Design review of a minibinder against a Rotaria kinesin light chain

The target was a kinesin light chain from Rotaria, and the sequence used may cover just one domain of the protein.

Target sequence: MGEYSKALEYFQKALEIREKSLPSNHPDMVTIYSSIGSVHVKMEQYLKALEFYQKVLEIQQKTLSLDDHNLAITYHNIALTHYNMEEHSKALEFFKKTLEIREKSLPPNHPDMAALYYYIGSVYHHMKEDSIALSFFERAVEIGQLSLPENDSNLELYRQHLHELQHGL

Starting binder, 83 residues: MRRRRSRSRSDLERRAFLSQLLSNLDQFLRQLESGGSSGDDRELIRLLRPLREIFRRAHRQANADLRRRRRRRNNARLPRRRS

Structure prediction before any mutation:
């Protein structure tokens, strides 16, 4: 917890330095805005996180193609923030935007696809759509087994949730 | 009423965050180090290098915590065969 507060101090100083030479909508601001947003997520300051992710999105929508991998990362971060806020419909909206881009730009067995299927499944499970959630957890495990080491901690997590859903736990 | 998140899931999320943050910091530092020699770039490098080291230590701790939890989980699954 102390490392997150220290990170914000450092990133705020870095932001002040960058603002001396760049306007706030400059593409080179994206990394620092997204870093600040992600630290706010870890500190459970979700509205502040969304504020910074919105700055990133506004820059990227003007400078990147609609199918750009970096735009997908921003959508994913926004989706995770809404997910942590238990705003299921919003989380699903942005996870689906992420999925649309990543299906076109990543190999089908990429580990990031497994993670995305896991989160989509988790959202559907929280929405009580367990048949749909099961399908997504199965995809997450299948892809994870093809793309991750056998003892990978994320793969273990995907398997745990698939098992729990299959057995009504 | 919110259910408490399991420590295993929380530890995984913390490691994932630290991994992504370190990747971003590494990329940022590479861009600054390969770019111009402006005074602002040098000041950013001096600021960001200690920050990266703080998170490298935290990342190592998160990995150690996950390794410890996996060992405990594996031991709980298999009864000890002991004399």

The site lay mostly on the target's helices. The binder's first helix ran across target Tyr4, Phe11, Thr31, Ser38, Val39 and Lys42, with its early turns reaching Tyr83, Ser153 and Leu157. Its second helix lay along target Ala7, Tyr10, Phe11, Lys13, Ala14, Ile17 and Arg18. Every structure and outcome here reflects how a prediction model saw the interface, and none was measured in a laboratory. Each mutant was made from the baseline, meaning the best design up to that point, and was compared with it.

1. The first mutant had histidine in place of Leu44, a residue of the binder's second helix that rested against target Ala14, Ile17 and Arg18. It came out far behind in the prediction, and the baseline was kept. The model found no convincing placement for the binder, so there were no new contacts to read. Alanine, isoleucine and the carbon stem of arginine make a greasy surface, which probably suited leucine much better than a flat, polar ring.

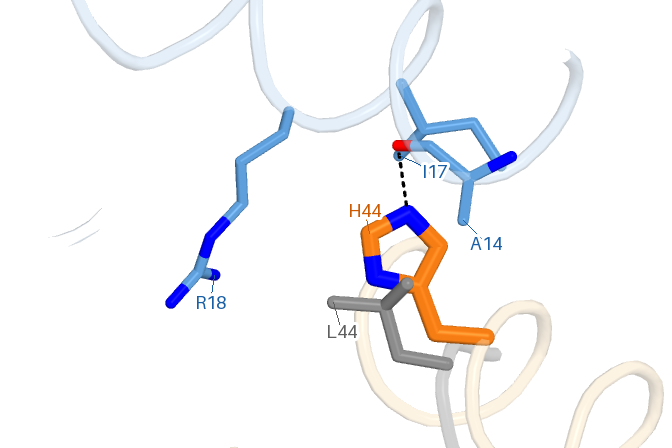
Histidine in place of binder Leu44 beside target Ala14, Ile17 and Arg18, with the old side chain in gray, the new one in orange and the target's residues in blue. The close-ups each come from a single predicted structure, whose polar contacts are dashed; a bond that most other predictions lack is treated as absent in the text.

2. Glycine went in place of Arg70, which lay far along the second helix and formed a hydrogen bond to the backbone of target Asn151. Predicted binding was essentially unchanged, and the mutation was not kept. The glycine made no lasting contact with the target. A hydrogen bond from a long, flexible side chain competes with water, and this one apparently added little.

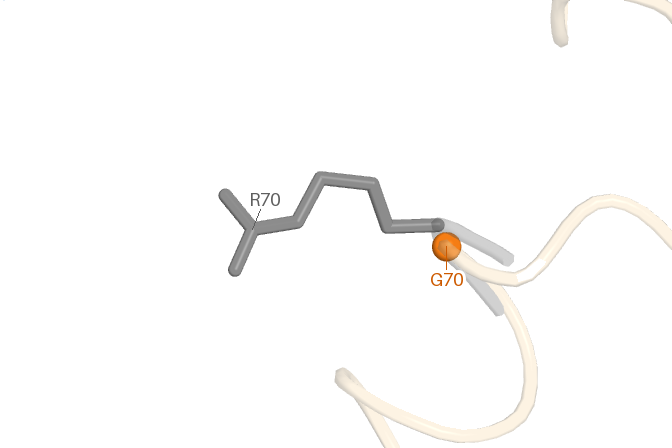
Glycine in place of binder Arg70, with the old binder superimposed on the new pose and no target residue near enough to draw.

3. Arginine was put in place of Leu51, which sat on the second helix against target Ala7, Tyr10 and Phe11. Predicted binding was much weaker, so leucine stayed. No reliable arrangement of the complex emerged. The likely reason was that this aromatic patch called for a compact, nonpolar partner, whereas arginine brought extra length and a charge that is costly to shield from water.

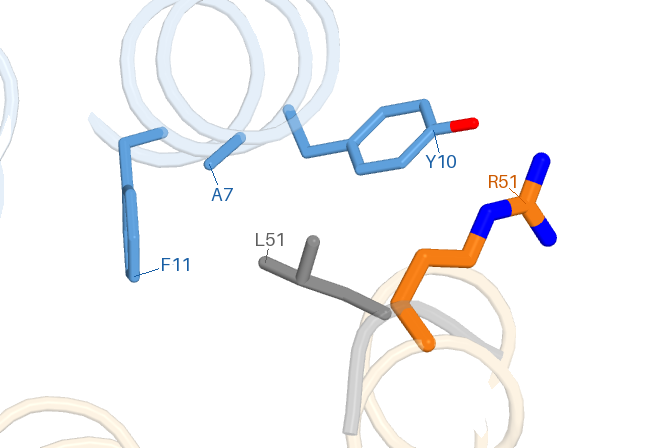
Arginine in place of binder Leu51, with target Ala7, Tyr10 and Phe11.

4. This mutant carried aspartate in place of Asn24, a first-helix residue that only grazed target Thr31. It came out level with the baseline and was not carried forward. The aspartate held no consistent contact with the target. The two side chains are nearly the same size, and asparagine was doing little in this design, which may be why the swap went unnoticed.

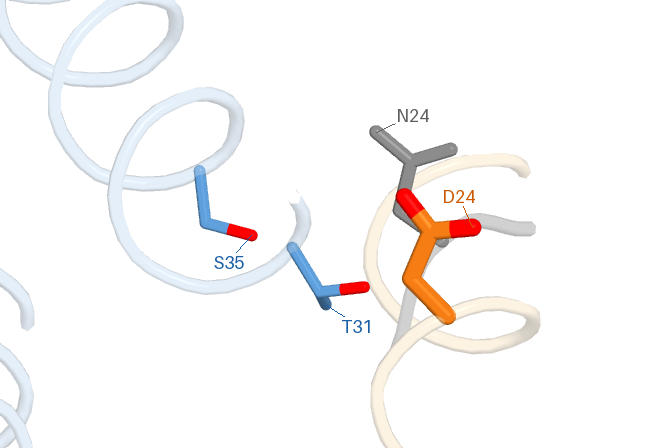
Aspartate in place of binder Asn24, with target Thr31 and Ser35.

5. Asparagine was tried in place of Leu44, the second-helix residue lying against target Ala14, Ile17 and Arg18. The mutant fell far behind in the prediction and was dropped. As with histidine, the model could not dock the binder with any certainty. Asparagine is close to leucine in size and branching, so the loss pointed to polarity: an amide was probably a poor cover for this nonpolar surface.

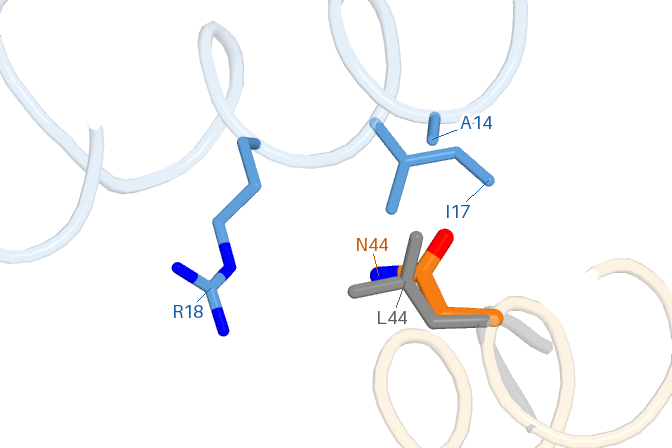
Asparagine in place of binder Leu44, superimposed on the earlier design's pose, with target Ala14, Ile17 and Arg18.

6. The next mutation put phenylalanine in place of Glu43, which leaned on target Ile17 from the second helix. Predicted binding was far weaker, and the baseline stood. The model gave no trustworthy pose, and the earlier contacts did not explain why, since an aromatic ring beside an isoleucine is chemically reasonable. The ring may have been too bulky, or the glutamate's charge may have mattered to this arginine-rich binder.

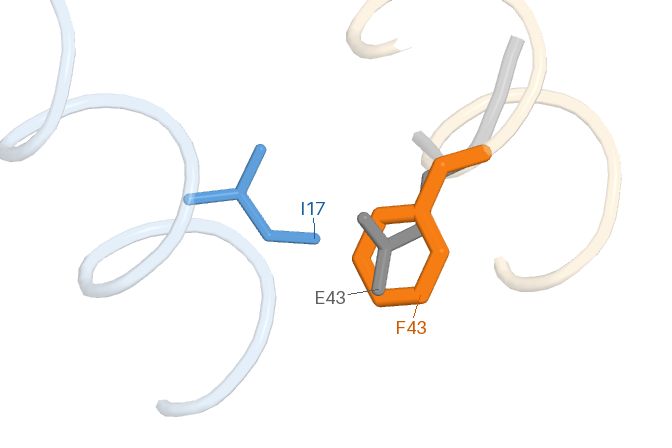
Phenylalanine in place of binder Glu43, superimposed on the earlier design's pose, with target Ile17.

7. Glutamate went in place of Asp40, another second-helix residue touching target Ile17. The prediction hardly separated the mutant from the baseline, so aspartate was retained. The glutamate still touched Ile17 and also formed a hydrogen bond with target Ser21. The position evidently had room for a longer acid, but the added bond, probably exposed to water, brought no visible gain.

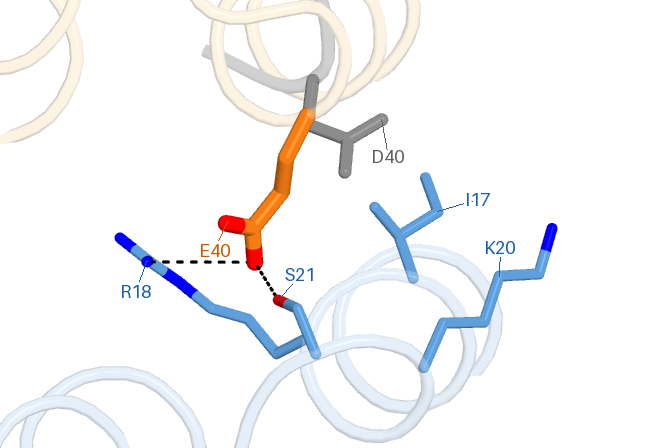
Glutamate in place of binder Asp40, with target Ile17, Arg18, Lys20 and Ser21.

8. Leucine was put in place of Phe28, which lay on the binder's first helix against target Arg18 and Thr31. This mutant came out ahead in the prediction and became the baseline. The leucine kept the contact with Thr31 and traded Arg18 for target Ile32. Elsewhere, binder Asn24 settled against Thr31 and formed a hydrogen bond with target Ser35, while binder Glu13 formed one with target Tyr119. A smaller side chain that was still nonpolar probably let the first helix seat more closely along its length.

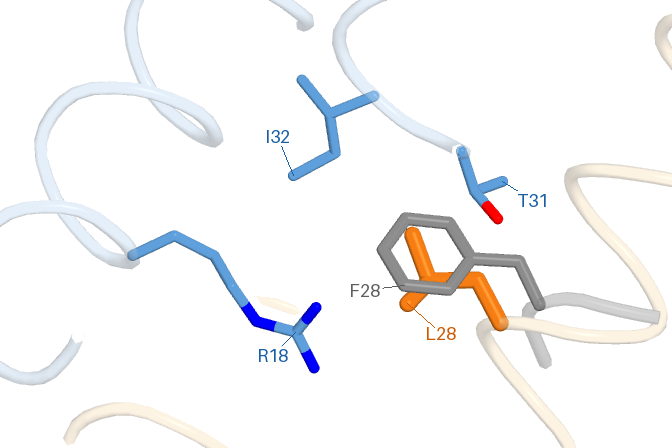
Leucine in place of binder Phe28, with target Arg18, Thr31 and Ile32.

9. This mutant had methionine in place of Phe17, whose ring projected from the first helix among target Tyr4, Ser38, Val39 and Lys42. Predicted binding was weaker, and phenylalanine stayed. The methionine kept Ser38 and Lys42 and reached target Val41, but lost Tyr4 and Val39. Binder Leu21 came away from target Phe11, and binder Arg14 moved up against the similarly charged Lys42, while binder Met1 picked up a contact with target Leu169. A thin, flexible chain probably could not fill the space and steady the helix as the ring had.

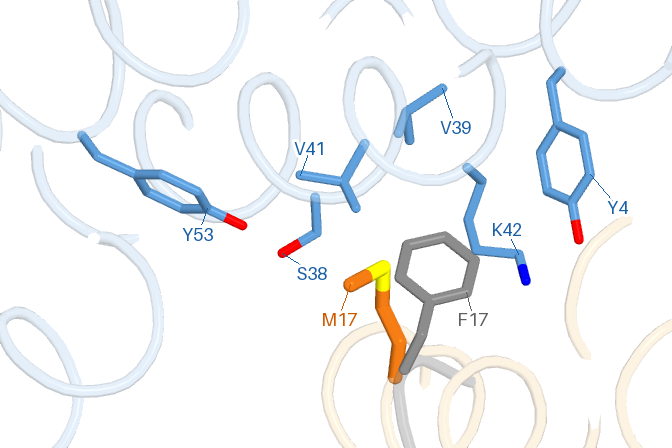
Methionine in place of binder Phe17, with target Tyr4, Ser38, Val39, Val41, Lys42 and Tyr53.

10. Phenylalanine was tried in place of Asn24, which in the current baseline touched target Thr31 and donated or accepted a hydrogen bond at target Ser35. The mutant came out far behind in the prediction and was set aside. The model no longer settled on a dependable complex. A large ring could not replace the hydrogen bond, and it probably did not fit where the helix passed close to these small, polar residues.

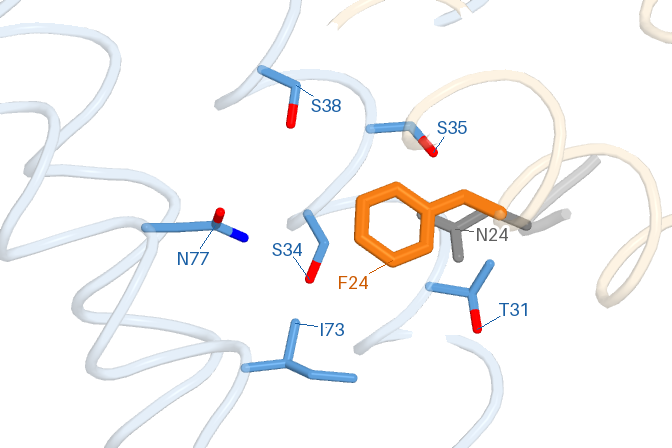
Phenylalanine in place of binder Asn24, with target Thr31, Ser34, Ser35, Ser38, Ile73 and Asn77.

11. Arginine went in place of Gln31, a residue of the binder's first helix with no persistent contact to the target. Predicted binding was stronger, and this mutant, which also carried Leu28, became the baseline. The arginine formed a salt bridge with target Asp28. Binder Leu28 now touched that aspartate too, and binder Asp41 formed a salt bridge with target Arg18. The likely explanation was that a long, positive side chain reached an acid that glutamine had left unused, helping to secure this end of the helix pair.

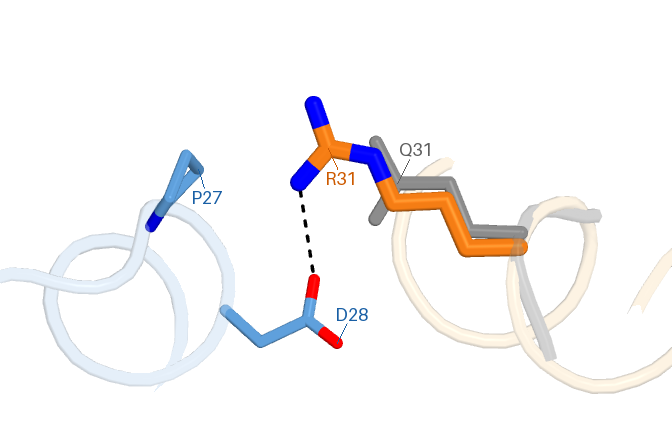
Arginine in place of binder Gln31, with target Pro27 and Asp28.

12. Tyrosine was put in place of Leu44, which still lay on the second helix against target Ala14, Ile17 and Arg18. The prediction put the mutant far behind, and the baseline was unchanged. The tyrosine kept Ala14 and Arg18 but left Ile17 for target Ile32. The second helix gained contacts, with binder Leu47, Pro50 and Ile54 meeting target Ala14, Tyr10 and Lys6 respectively. On the first helix, however, Leu21 lost target Phe11, and Asn24 lost both Thr31 and Ser35. The bigger ring probably pried that helix out of position. Together with histidine and asparagine, this suggested that the spot required both leucine's shape and its nonpolar character.

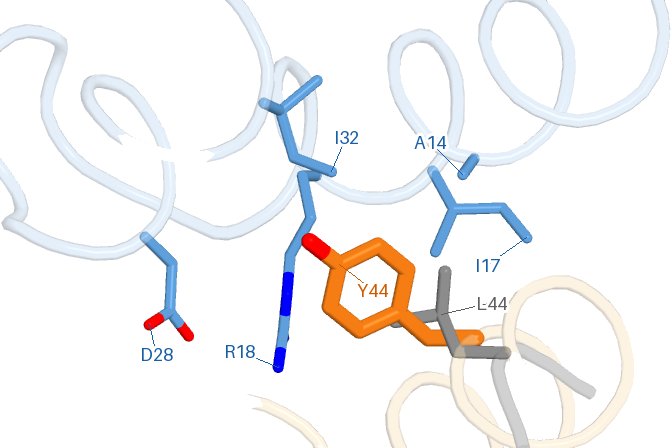
Tyrosine in place of binder Leu44, with target Ala14, Ile17, Arg18, Asp28 and Ile32.

13. The next mutant had leucine in place of Arg5, which lay in the loop at the binder's N-terminus and formed a hydrogen bond with target Asn84. Predicted binding stayed about the same, and the mutation was not adopted. The leucine lay instead against target Gln160, His161 and Glu164, and binder Glu13 came to rest on target Tyr119. The loop was probably mobile enough to exchange one modest surface contact for another.

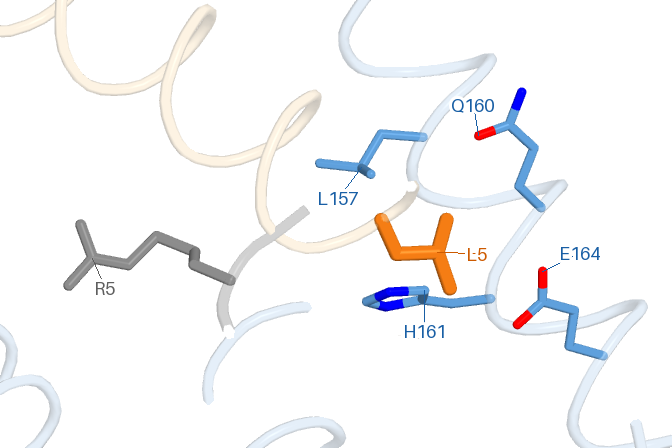
Leucine in place of binder Arg5, with the old binder superimposed on the new pose and target Leu157, Gln160, His161 and Glu164 drawn.

14. Glycine was tried in place of Leu51, the second-helix residue seated on target Ala7, Tyr10 and Phe11. Predicted binding was much weaker, and leucine was kept. The glycine only brushed Tyr10 and Phe11, and the binder moved on the target. Binder Phe17 left target Tyr4 and Ser38 for Val41 and Leu80, binder Arg14 met target Lys42, and binder Glu13 lost its hydrogen bond to target Tyr119. Glycine probably left a hollow and may also have loosened the helix. Like arginine, it failed to supply the nonpolar bulk that seemed to hold the binder in register.

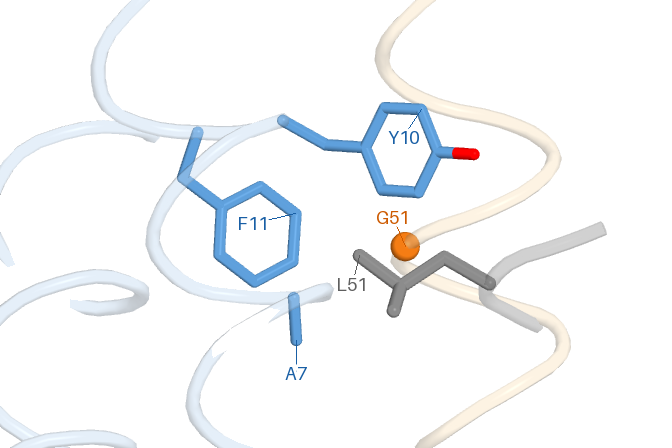
Glycine in place of binder Leu51, with target Ala7, Tyr10 and Phe11.

15. Histidine went in place of Arg2, in the binder's N-terminal loop, where the arginine had no regular partner on the target. The mutant came out even in the prediction and was not kept. The histidine found no partner either, so the position probably lay outside the interface.

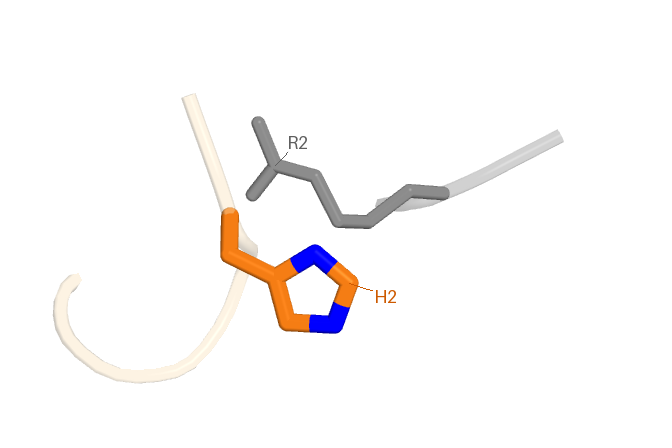
Histidine in place of binder Arg2, with the old binder superimposed on the new pose and no target residue within drawing range.

16. Leucine was put in place of Arg73, which skimmed target Asn151, Ser153 and Glu156 from the far end of the second helix. Predicted binding showed no real change, and the baseline remained. The leucine did not stay in touch with the target, while binder Arg70 formed a hydrogen bond to the backbone of Asn151. As with glycine at position 70, this stretch seemed to contribute little.

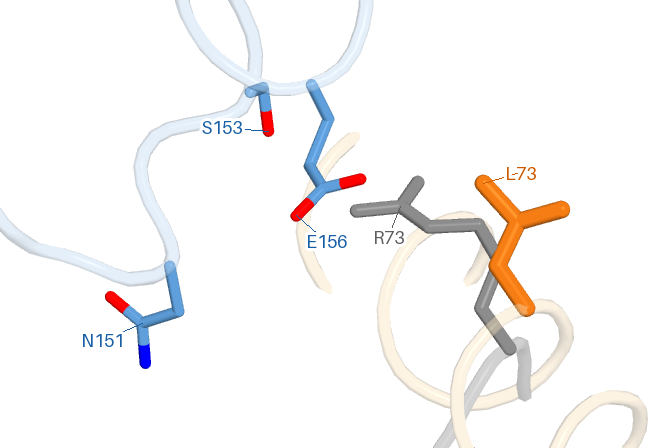
Leucine in place of binder Arg73, with target Asn151, Ser153 and Glu156.

17. This mutant carried lysine in place of Asn24, the first-helix residue touching target Thr31 and hydrogen-bonded to target Ser35. It came out behind in the prediction, and asparagine stayed. The lysine formed a hydrogen bond with target Ser34 instead. Binder Pro50 gained a contact with target Tyr10, but binder Leu28, Leu44 and Leu47 lost target Ile32, Ile17 and Tyr10 respectively. The long side chain probably disturbed the seating of both helices. A need for a small residue here would fit all the substitutions tried, although aspartate was tested only before the bond to Ser35 had appeared.

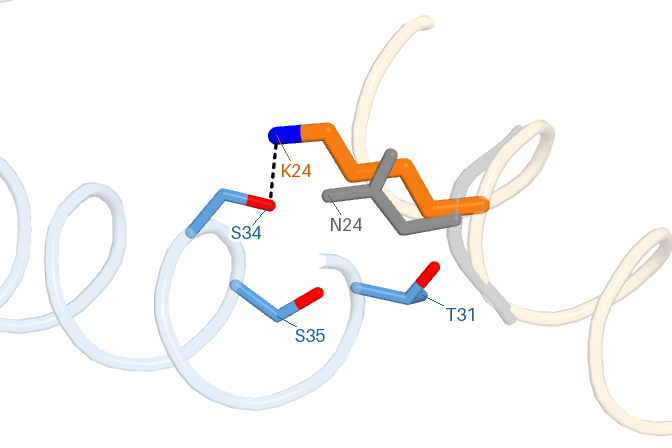
Lysine in place of binder Asn24, with target Thr31, Ser34 and Ser35.

The best design overall was the mutant from trial 11, with leucine in place of Phe28 and arginine in place of Gln31. It came out far ahead of the starting binder in the prediction, and its interface was modelled with confidence.

Final binder: MRRRRSRSRSDLERRAFLSQLLSNLDQLLRRLESGGSSGDDRELIRLLRPLREIFRRAHRQANADLRRRRRRRNNARLPRRRS

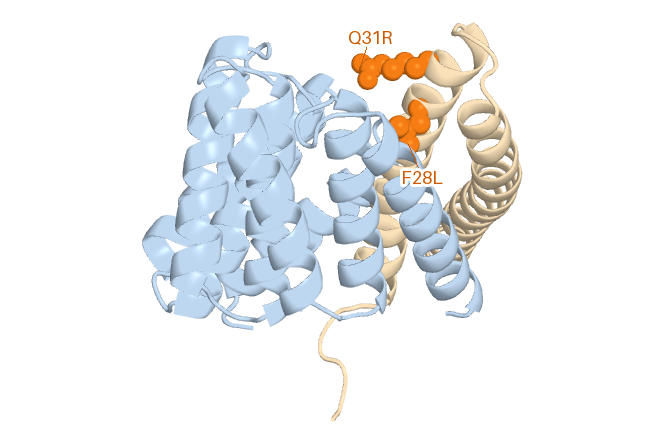
The whole final complex, with the target in pale blue, the binder in pale orange and the side chains that differ from the start as orange spheres.

Taken together, the predictions favored a pair of helices with a closely fitted nonpolar core. Binder Leu44 on target Ala14, Ile17 and Arg18, and binder Leu51 on target Ala7, Tyr10 and Phe11, were central, since every replacement tried made predicted binding much weaker. Binder position 17 did better with an aromatic ring than with methionine among target Tyr4, Ser38, Val39 and Lys42. Binder Leu21, Leu25 and Leu48 also covered target Phe11, but were never mutated.

Around target Asp28, Thr31, Ile32 and Ser35, the predictions favored leucine over phenylalanine at binder position 28, a small polar residue at 24, and arginine at 31 to pair with the target's aspartate. Binder positions 2, 5, 40, 70 and 73 tolerated the substitutions tried without gaining from them. The predictions argued against polar or oversized side chains at 44, a charge or a gap at 51, long or bulky residues at 24, and phenylalanine in place of Glu43.